Substitutions in an antibody Fv against a DUF433 protein

The target is a bacterial DUF433 domain-containing protein: MHQARQQIAPGIEAGPDLVSGTPVLQGTRIPIWAVVRALVDLGSIEEVARSYEVEPEQIKQALSYTADVLEDIRVGVLT

The starting Fv, with heavy and light chains each numbered sequentially, is: VH: EVQLQQSGPVLVKPGASVKISCKASGYIFTKSKMHWVRQSNGKSLEWIGRIYPFIELGSYKHNFKDKASLTVDKSSSTAYMELHSLTSEDSAVYYCARDLLAYWGQGTTLTVSS VL: QAVVTQESALTTSPGETVTLTCRSSTGALTTSHSVNWVQEKPDHLFTGLIAGTSYRFPGVPARFSGSLIGDKAALTITGAQTEDEAIYFCALKDGFPYVFGGGTKLTVL

Computed backbone of the complex, before any changes:
């Protein structure tokens, strides 16, 4: 019983038992990096959402989070 | 050069709604998020929310979730903030600011007066 | 929620080095925090200077630098100029959203 899920951004959770602290879609164990990879492979927010059985808004939230992390890296914030 | 041009000052009565615009130029509008911030009494700054224009995803500080609605018009490179159910406590100067707060609009003065 | 504290006012002279500080009530600021610095000049003219604690935006004069000093974030102006007279806000990215300090009025005499 180690599931201390914390919302770290809209629609995004993390916790020590969630893929070794990797951010996931809220209410799932789907890592954000997997969402980004799936977008590259499928080319459509709608197709990725259908594939993971989540709402399209959740895929948009993963993209928003990814952009924020990359922006932090660009300005030298340790993430 | 990056420019953010906001709509002019607004005087309204309590209970009204207002829509403030922020027209962006000098960059690719859909590549950057837009923040909205207000300054009350010429002093304290308060973050309201942000929008990612390409995917049209808005996020809000909890106390502004029912007060503000953020939208964009991608074809005109314009961001909008609609403010609802205004009270005199909403009187402030409202700013749009791009991305990491690098570039700011000139501000829109909102006066809510009975 | 964090309370972000800045000096209310500082006075310096042209050519001097001045340091403005920004501290959080929730604890020491570290390299995992993101602190922005913004300049306000008369007639509501806001310009970003620093993001990510030390990243200076393109076009910002090199005399502006951001750093961590002890448990605080700092904005240092090395060789202050008269046009640097302004109000300076820091903003802490406390997860989500930003929390602003109260601003430091810098006077250059």
């Amino acid at each position: 019983m180690h599931q201390a899920r914390q919302q770290i951004a809209p629609g995004i959770e993390a916790g020590p038992d969630l893929v070794s602290g990797t951010p996931v879609l809220q209410g799932t164990r789907i890592p954000i990096w997997a969402v980004v990879r799936a977008l590259v492979d499928l080319g459509s927010i709608e197709e990725v959402a259908r594939s993971y059985e989540v709402e399209p808004e959740q895929i948009k939230q993963a993209l928003s989070y990814t952009a924020d992390v990359l922006e932090d890296i660009r300005v030298g914030v340790l993430t | 050069e990056v420019q953010l041009q906001q709509s002019g000052p607004v005087l309204v009565k309590p209970g009204a709604s207002v829509k403030i615009s922020c027209k962006a130029s000098g960059y690719i509008f859909t590549k950057s998020k837009m923040h909205w911030v207000r300054q009350s009494n010429g002093k304290s700054l308060e973050w309201i929310g942000r929008i990612y224009p390409f995917i049209e995803l808005g996020s809000y500080k909890h106390n502004f979730k029912d007060k503000a609605s953020l939208t964009v018009d991608k074809s005109s490179s314009t961001a909008y903030m609609e403010l609802h159910s205004l009270t005199s406590e909403d009187s402030a100067v409202y700013y749009c600011a791009r991305d990491l707060l690098a570039y700011w609009g000139q501000g829109t003065t909102l006066t809510v007066s009975s | 929620q964090a309370v972000v504290t800045q000096e209310s006012a500082l006075t310096t002279s042209p050519g001097e080095t001045v340091t403005l500080t920004c501290r959080s009530s929730t604890g020491a600021l570290t390299t995992s925090h993101s602190v922005n610095w913004v300049q306000e000049k008369p007639d509501h003219l806001f310009t970003g200077l620093i993001a990510g604690t030390s990243y200076r935006f393109p076009g910002v004069p090199a005399r502006f630098s951001g750093s961590l000093i002890g448990d605080k974030a700092a904005l240092t102006i090395t060789g202050a100029q008269t046009e640097d007279e302004a109000i300076y806000f820091c903003a802490l990215k406390d997860g989500f959203p930003y929390v602003f300090g109260g601003g430091t009025k810098l006077t250059v005499l």

All structures and binding outcomes here are computational predictions, and none has been measured.

The heavy D99->G/light D94->V mutant is predicted to leave the antibody less able to bind. Heavy D99, in CDR-H3, lies near the like charge of target E71, while light D94 has no stable contact. Removing that repulsion might seem helpful, so the old contacts do not explain the loss, and the mutant cannot be placed reliably on the target.

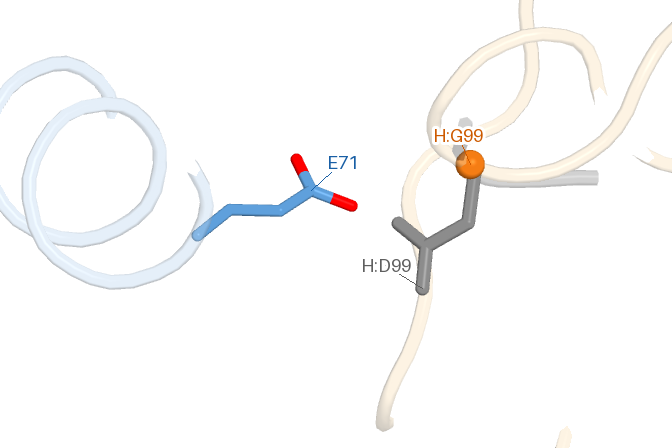
Heavy D99->G beside target E71, with the old side chain in gray, the new in orange and the target in blue. Only one of the repeated predictions is pictured each time, with dashes for its possible hydrogen bonds; the text goes by what most predictions agree on, which may be fewer bonds.

For heavy S59->A/L100->I, the computed verdict is much poorer binding than the starting design. Heavy S59 only grazes target P10, whereas heavy L100 rests against target E71. Isoleucine branches closer to the backbone and may fit that spot badly, but the new contacts are uncertain and either substitution could be responsible.

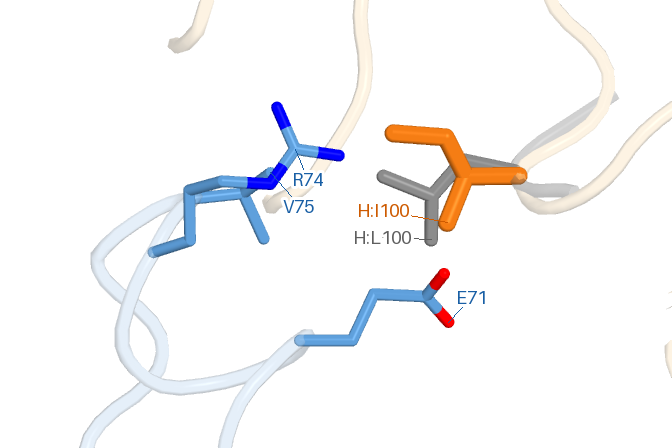
Heavy L100->I, overlaid on the earlier design's pose, with target E71, R74 and V75.

If heavy Y52->Q/light A51->V is applied, binding is expected to fall sharply. Heavy Y52, in CDR-H2, lies against target S64 and hydrogen-bonds to D68, and the light framework residue A51 brushes target V75. No dependable complex emerges. Glutamine may miss the ring's broad contact with the helix, or valine may crowd its neighbors.

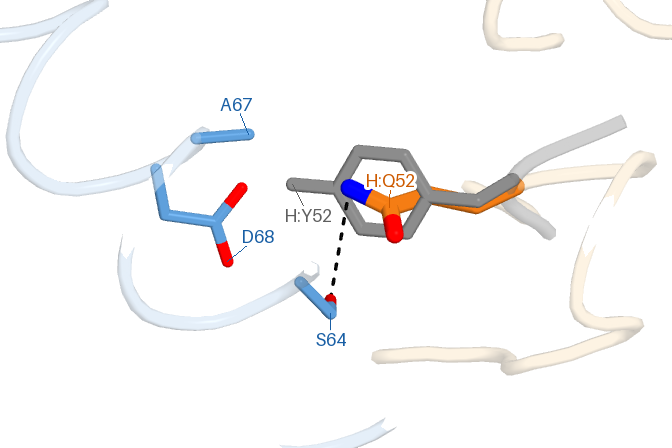
Heavy Y52->Q with target S64, A67 and D68.

Once heavy R50->K/S59->I and light G52->R/Y55->F are in place, the modelled antibody binds far more loosely. Beforehand, heavy R50 forms a salt bridge with target D68, and light Y55 covers target V75 and hydrogen-bonds to R74. Lysine keeps the charge with less reach, phenylalanine lacks the hydroxyl, and the other two substitutions add bulk at glancing contacts. Any of these could matter, as the new arrangement is unresolved.

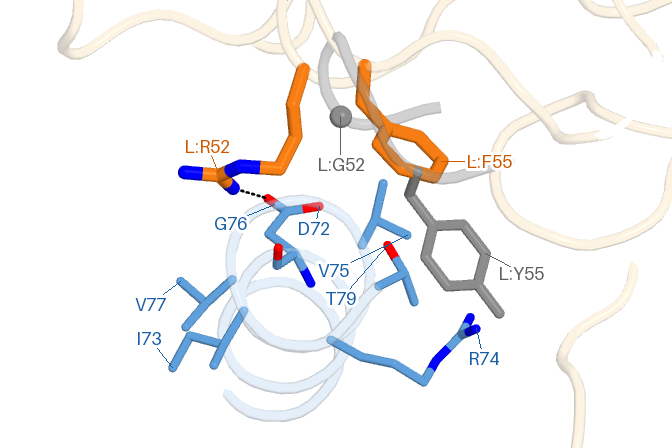
Light G52->R/Y55->F with target residues including D72, R74, V75 and V77.

With heavy K33->L/light S34->D, predicted binding drops steeply. Heavy K33, in CDR-H1, forms salt bridges with target D68 and E71, which leucine cannot do. Light S34, at the edge of target V77, gains a negative charge near an already acidic helix. Poorer charge matching is plausible, though there is no trustworthy structure to support it.

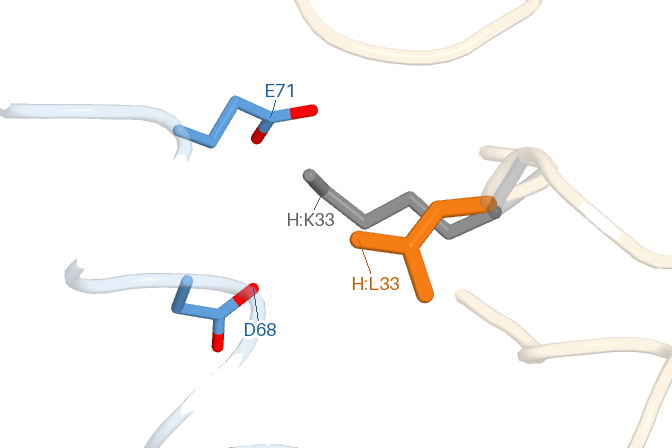
Heavy K33->L, overlaid on the earlier design's pose, with target D68 and E71.

The mutant combining heavy I55->Y/L57->Y/D99->G with light S32->F is predicted to be much less able to bind. Heavy I55 and L57 sit against target K60 and Q61, respectively, and light S32 skims target V77 and L78. Aromatic rings may be too large here, but the fit cannot be established, and the loss of heavy D99 again complicates the reading.

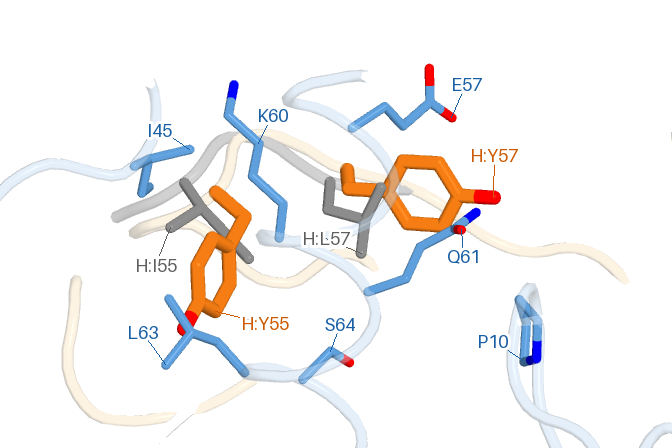
Heavy I55->Y/L57->Y, overlaid on the earlier design's pose, with target residues including E57, K60 and Q61.

The computed result for heavy R50->H/L57->F/D99->N with light Y55->L is far poorer binding. Histidine, short and mostly neutral, is unlikely to preserve the salt bridge to target D68, and leucine cannot supply tyrosine's hydrogen bond to target R74. The side chains facing target Q61 and E71 also change, and no clear binding mode remains to separate these effects.

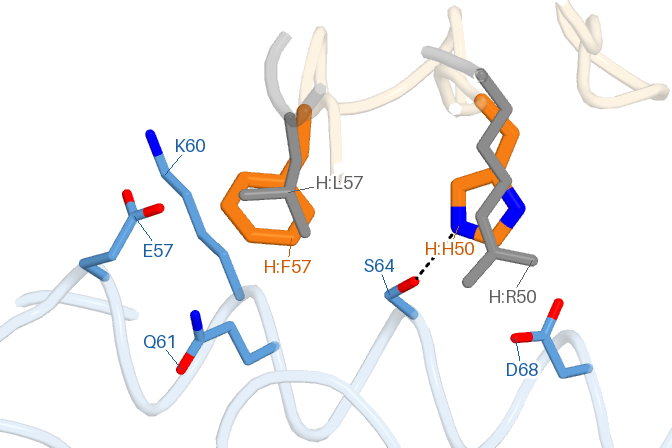
Heavy R50->H/L57->F with target E57, K60, Q61, S64 and D68.

If heavy L57->F/L100->Q is applied, binding is expected to go down, so the starting design remains the best design so far. The two leucines lean on target Q61 and E71, whose side chains offer nonpolar stems beneath their polar tips. A rigid ring or an amide may suit those surfaces less well, although their placement is uncertain.

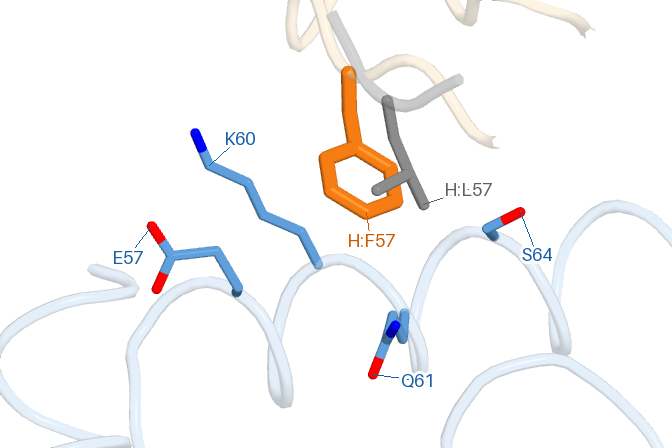
Heavy L57->F with target E57, K60, Q61 and S64.

Once heavy Y52->W/light F96->Y is in place, the modelled antibody binds more tightly, and both substitutions are carried forward. Tryptophan gives up the hydrogen bond to target D68 but spreads across L63, S64 and A67. Light Y96 meets target P10, as phenylalanine does. Elsewhere, heavy K33 trades its salt bridge with target E71 for hydrogen bonding to S64, and heavy D99 gains a salt bridge with target R74. The larger ring's coverage of the helix is a likely contributor, though it is not tested alone.

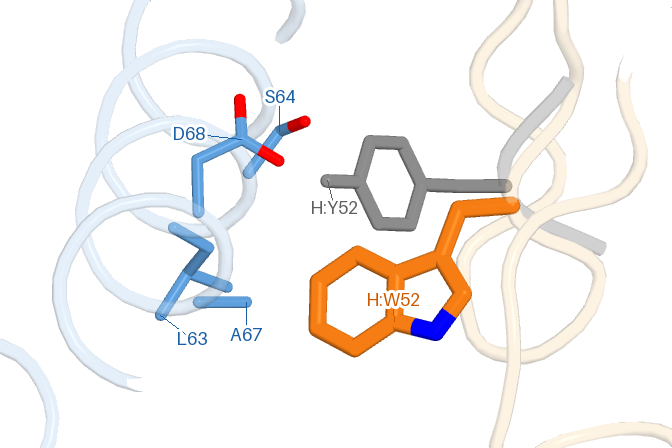
Heavy Y52->W with target L63, S64, A67 and D68.

With heavy L57->P and light S32->Y/Y55->L/K93->R, predicted binding drops far below that of the best design so far. Proline may distort CDR-H2 where leucine meets target K60 and Q61. The light chain loses a ring over target V75, gains one near V77 and L78, and keeps a positive charge at the position that pairs with D72. Without a credible complex, the cause stays open.

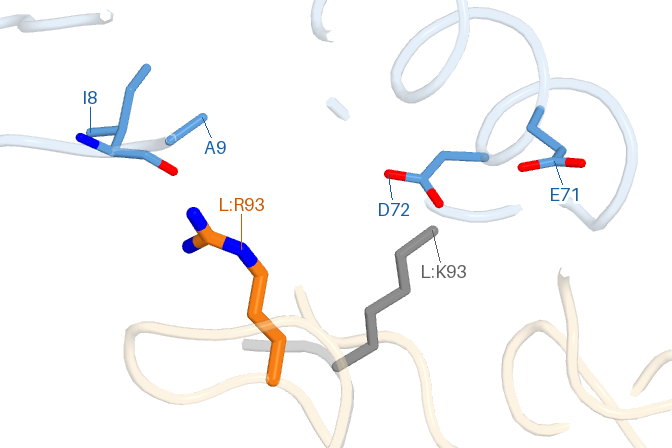
Light K93->R, overlaid on the earlier design's pose, with target I8, A9, E71 and D72.

The mutant carrying heavy I55->F/D99->Y and light S34->T/G52->H is expected to be far less able to bind. Tyrosine cannot keep the salt bridge from heavy D99 to target R74. The other substitutions enlarge side chains beside target K60, V75 and V77. Lost charge pairing and crowding are both reasonable guesses, but the new contacts cannot be assigned.

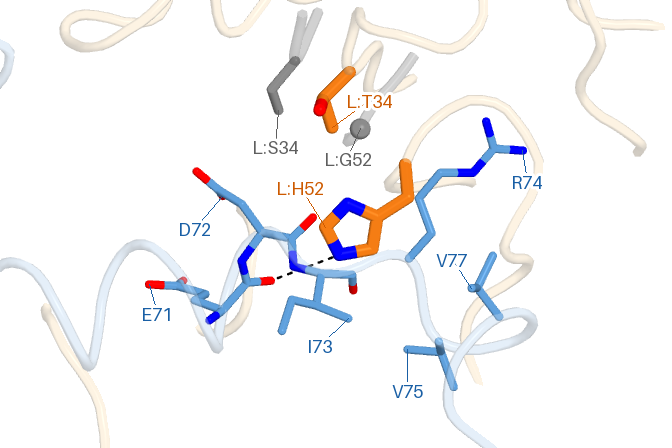
Light S34->T/G52->H with target residues including D72, V75 and V77.

For light S34->G/G95->Q, the computed verdict is improved binding, and this becomes the best design so far. Glycine loses serine's faint contact with target D72 but stays near V77, while glutamine in CDR-L3 extends a marginal contact with target I8 to A9. Light A51 settles against target V75, and heavy R50 loses a hydrogen bond to target S64. These small shifts do not clearly explain the gain.

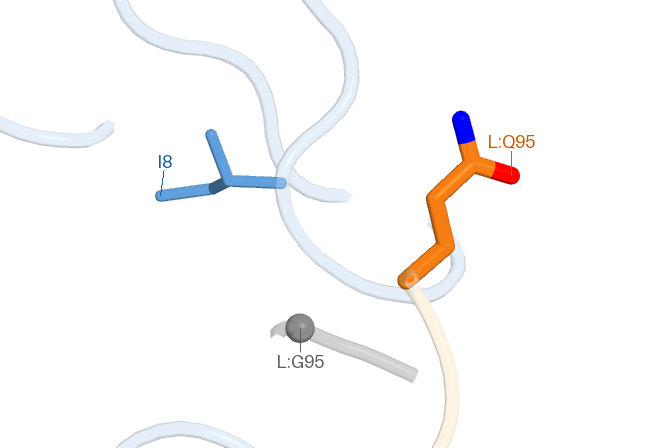
Light G95->Q with target I8.

If heavy L57->I/A102->E is applied, binding is predicted to fall a long way, and neither substitution is kept. Heavy L57 lies against target K60 and Q61, while heavy A102 has no lasting target contact. The mutant's position is poorly defined. Glutamate could disturb CDR-H3 or be unfavorable near the acidic helix, so the substitution at the direct contact need not be the cause.

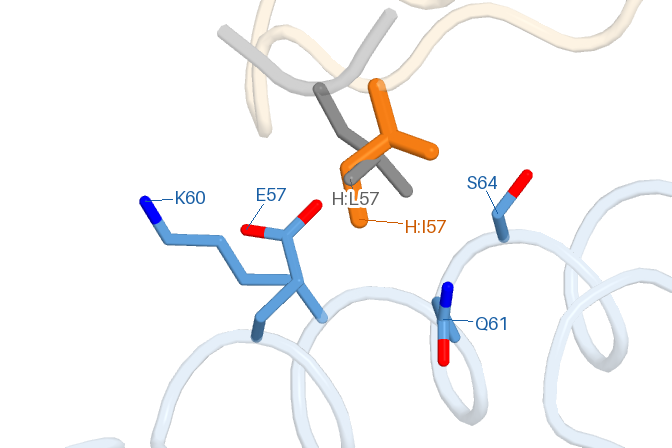
Heavy L57->I with target E57, K60, Q61 and S64.

Once heavy I55->V and light G34->S/K93->R/D94->V are in place, the modelled antibody binds more tightly, and all four are retained. Heavy V55 stays against target K60 but loses a backbone hydrogen bond. Light R93 preserves the salt bridge with target D72, perhaps with better geometry, and the restored light S34 again brushes that residue. Light V94 makes no stable contact, though neighboring Q95 now sits snugly on target I8. Light K93->R and D94->V both appear in earlier losing mutants, yet are evidently tolerated here.

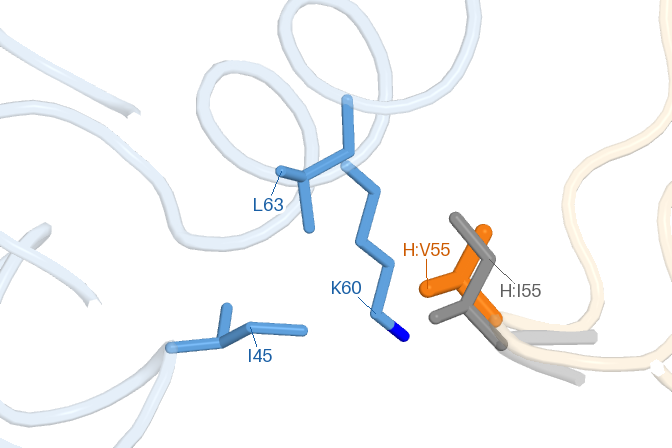
Heavy I55->V with target I45, K60 and L63.

With heavy L57->I/G58->A and light H33->N/P97->M, predicted binding rises, and these substitutions are kept. Heavy I57 covers target E57, K60 and Q61 as leucine does, which points toward heavy A102->E as the trouble in the earlier pairing. Heavy A58 just reaches target Q61, while adjacent heavy S59 gains a hydrogen bond to Q61 and contact with P10. Light N33 still grazes target V77, and light M97 makes no persistent contact. Better seating of CDR-H2 may outweigh two apparent costs: heavy D99 lies close to target E71 again, and light A51 eases off target V75.

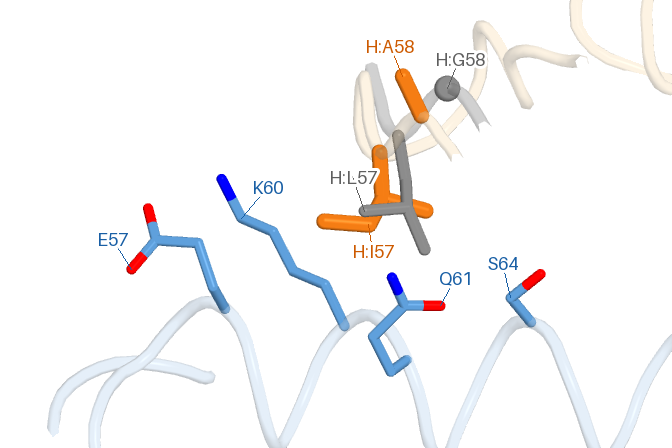
Heavy L57->I/G58->A with target E57, K60, Q61 and S64.

This last mutant is the best overall, with predicted binding far better than at the start: VH: EVQLQQSGPVLVKPGASVKISCKASGYIFTKSKMHWVRQSNGKSLEWIGRIWPFVEIASYKHNFKDKASLTVDKSSSTAYMELHSLTSEDSAVYYCARDLLAYWGQGTTLTVSS VL: QAVVTQESALTTSPGETVTLTCRSSTGALTTSNSVNWVQEKPDHLFTGLIAGTSYRFPGVPARFSGSLIGDKAALTITGAQTEDEAIYFCALRVQYMYVFGGGTKLTVL

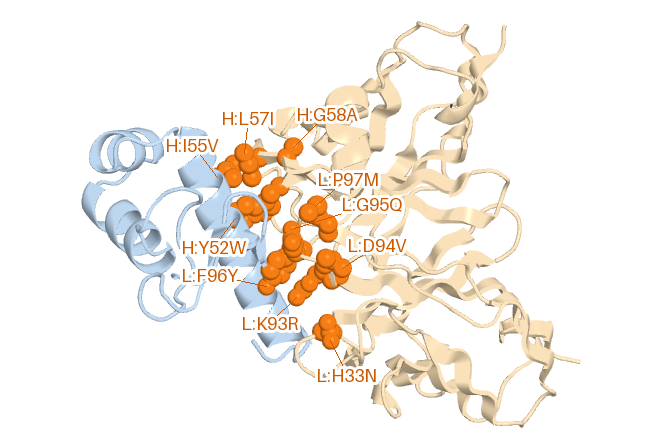
The final complex, with the target in pale blue, the antibody in pale orange and side chains that differ from the start as orange spheres.

The predictions favor positive side chains along the target's acidic helix: heavy K33 and R50 against D68, and light R93 against D72. They also favor keeping heavy D99, which pairs with target R74 despite lying near E71. Every mutant that replaces it fares worse, although always alongside other substitutions.

Around these charges, the modelled interface calls for a broad aromatic ring, heavy W52, over target L63, S64 and A67, and compact aliphatic residues, heavy V55 and I57, near target K60 and Q61. Heavy S59 supplies a small hydrogen-bonding partner for target Q61. Heavy L100 and light Y55 cover target V75, and light S34 fits against V77. In CDR-L3, side chains that both pack and hydrogen-bond are favored: light Q95 meets target Q7 and I8 and bonds to the Q7 backbone, while light Y96 lies among target A9, Y65, D68 and D72 and bonds to D72.

The predictions disfavor combinations that remove the positive charges, put rings at heavy 55 or 57, add bulk at light 32 or 52, or introduce acids at light 34 or heavy 102. Since every mutant carries several substitutions, each of these preferences remains an inference.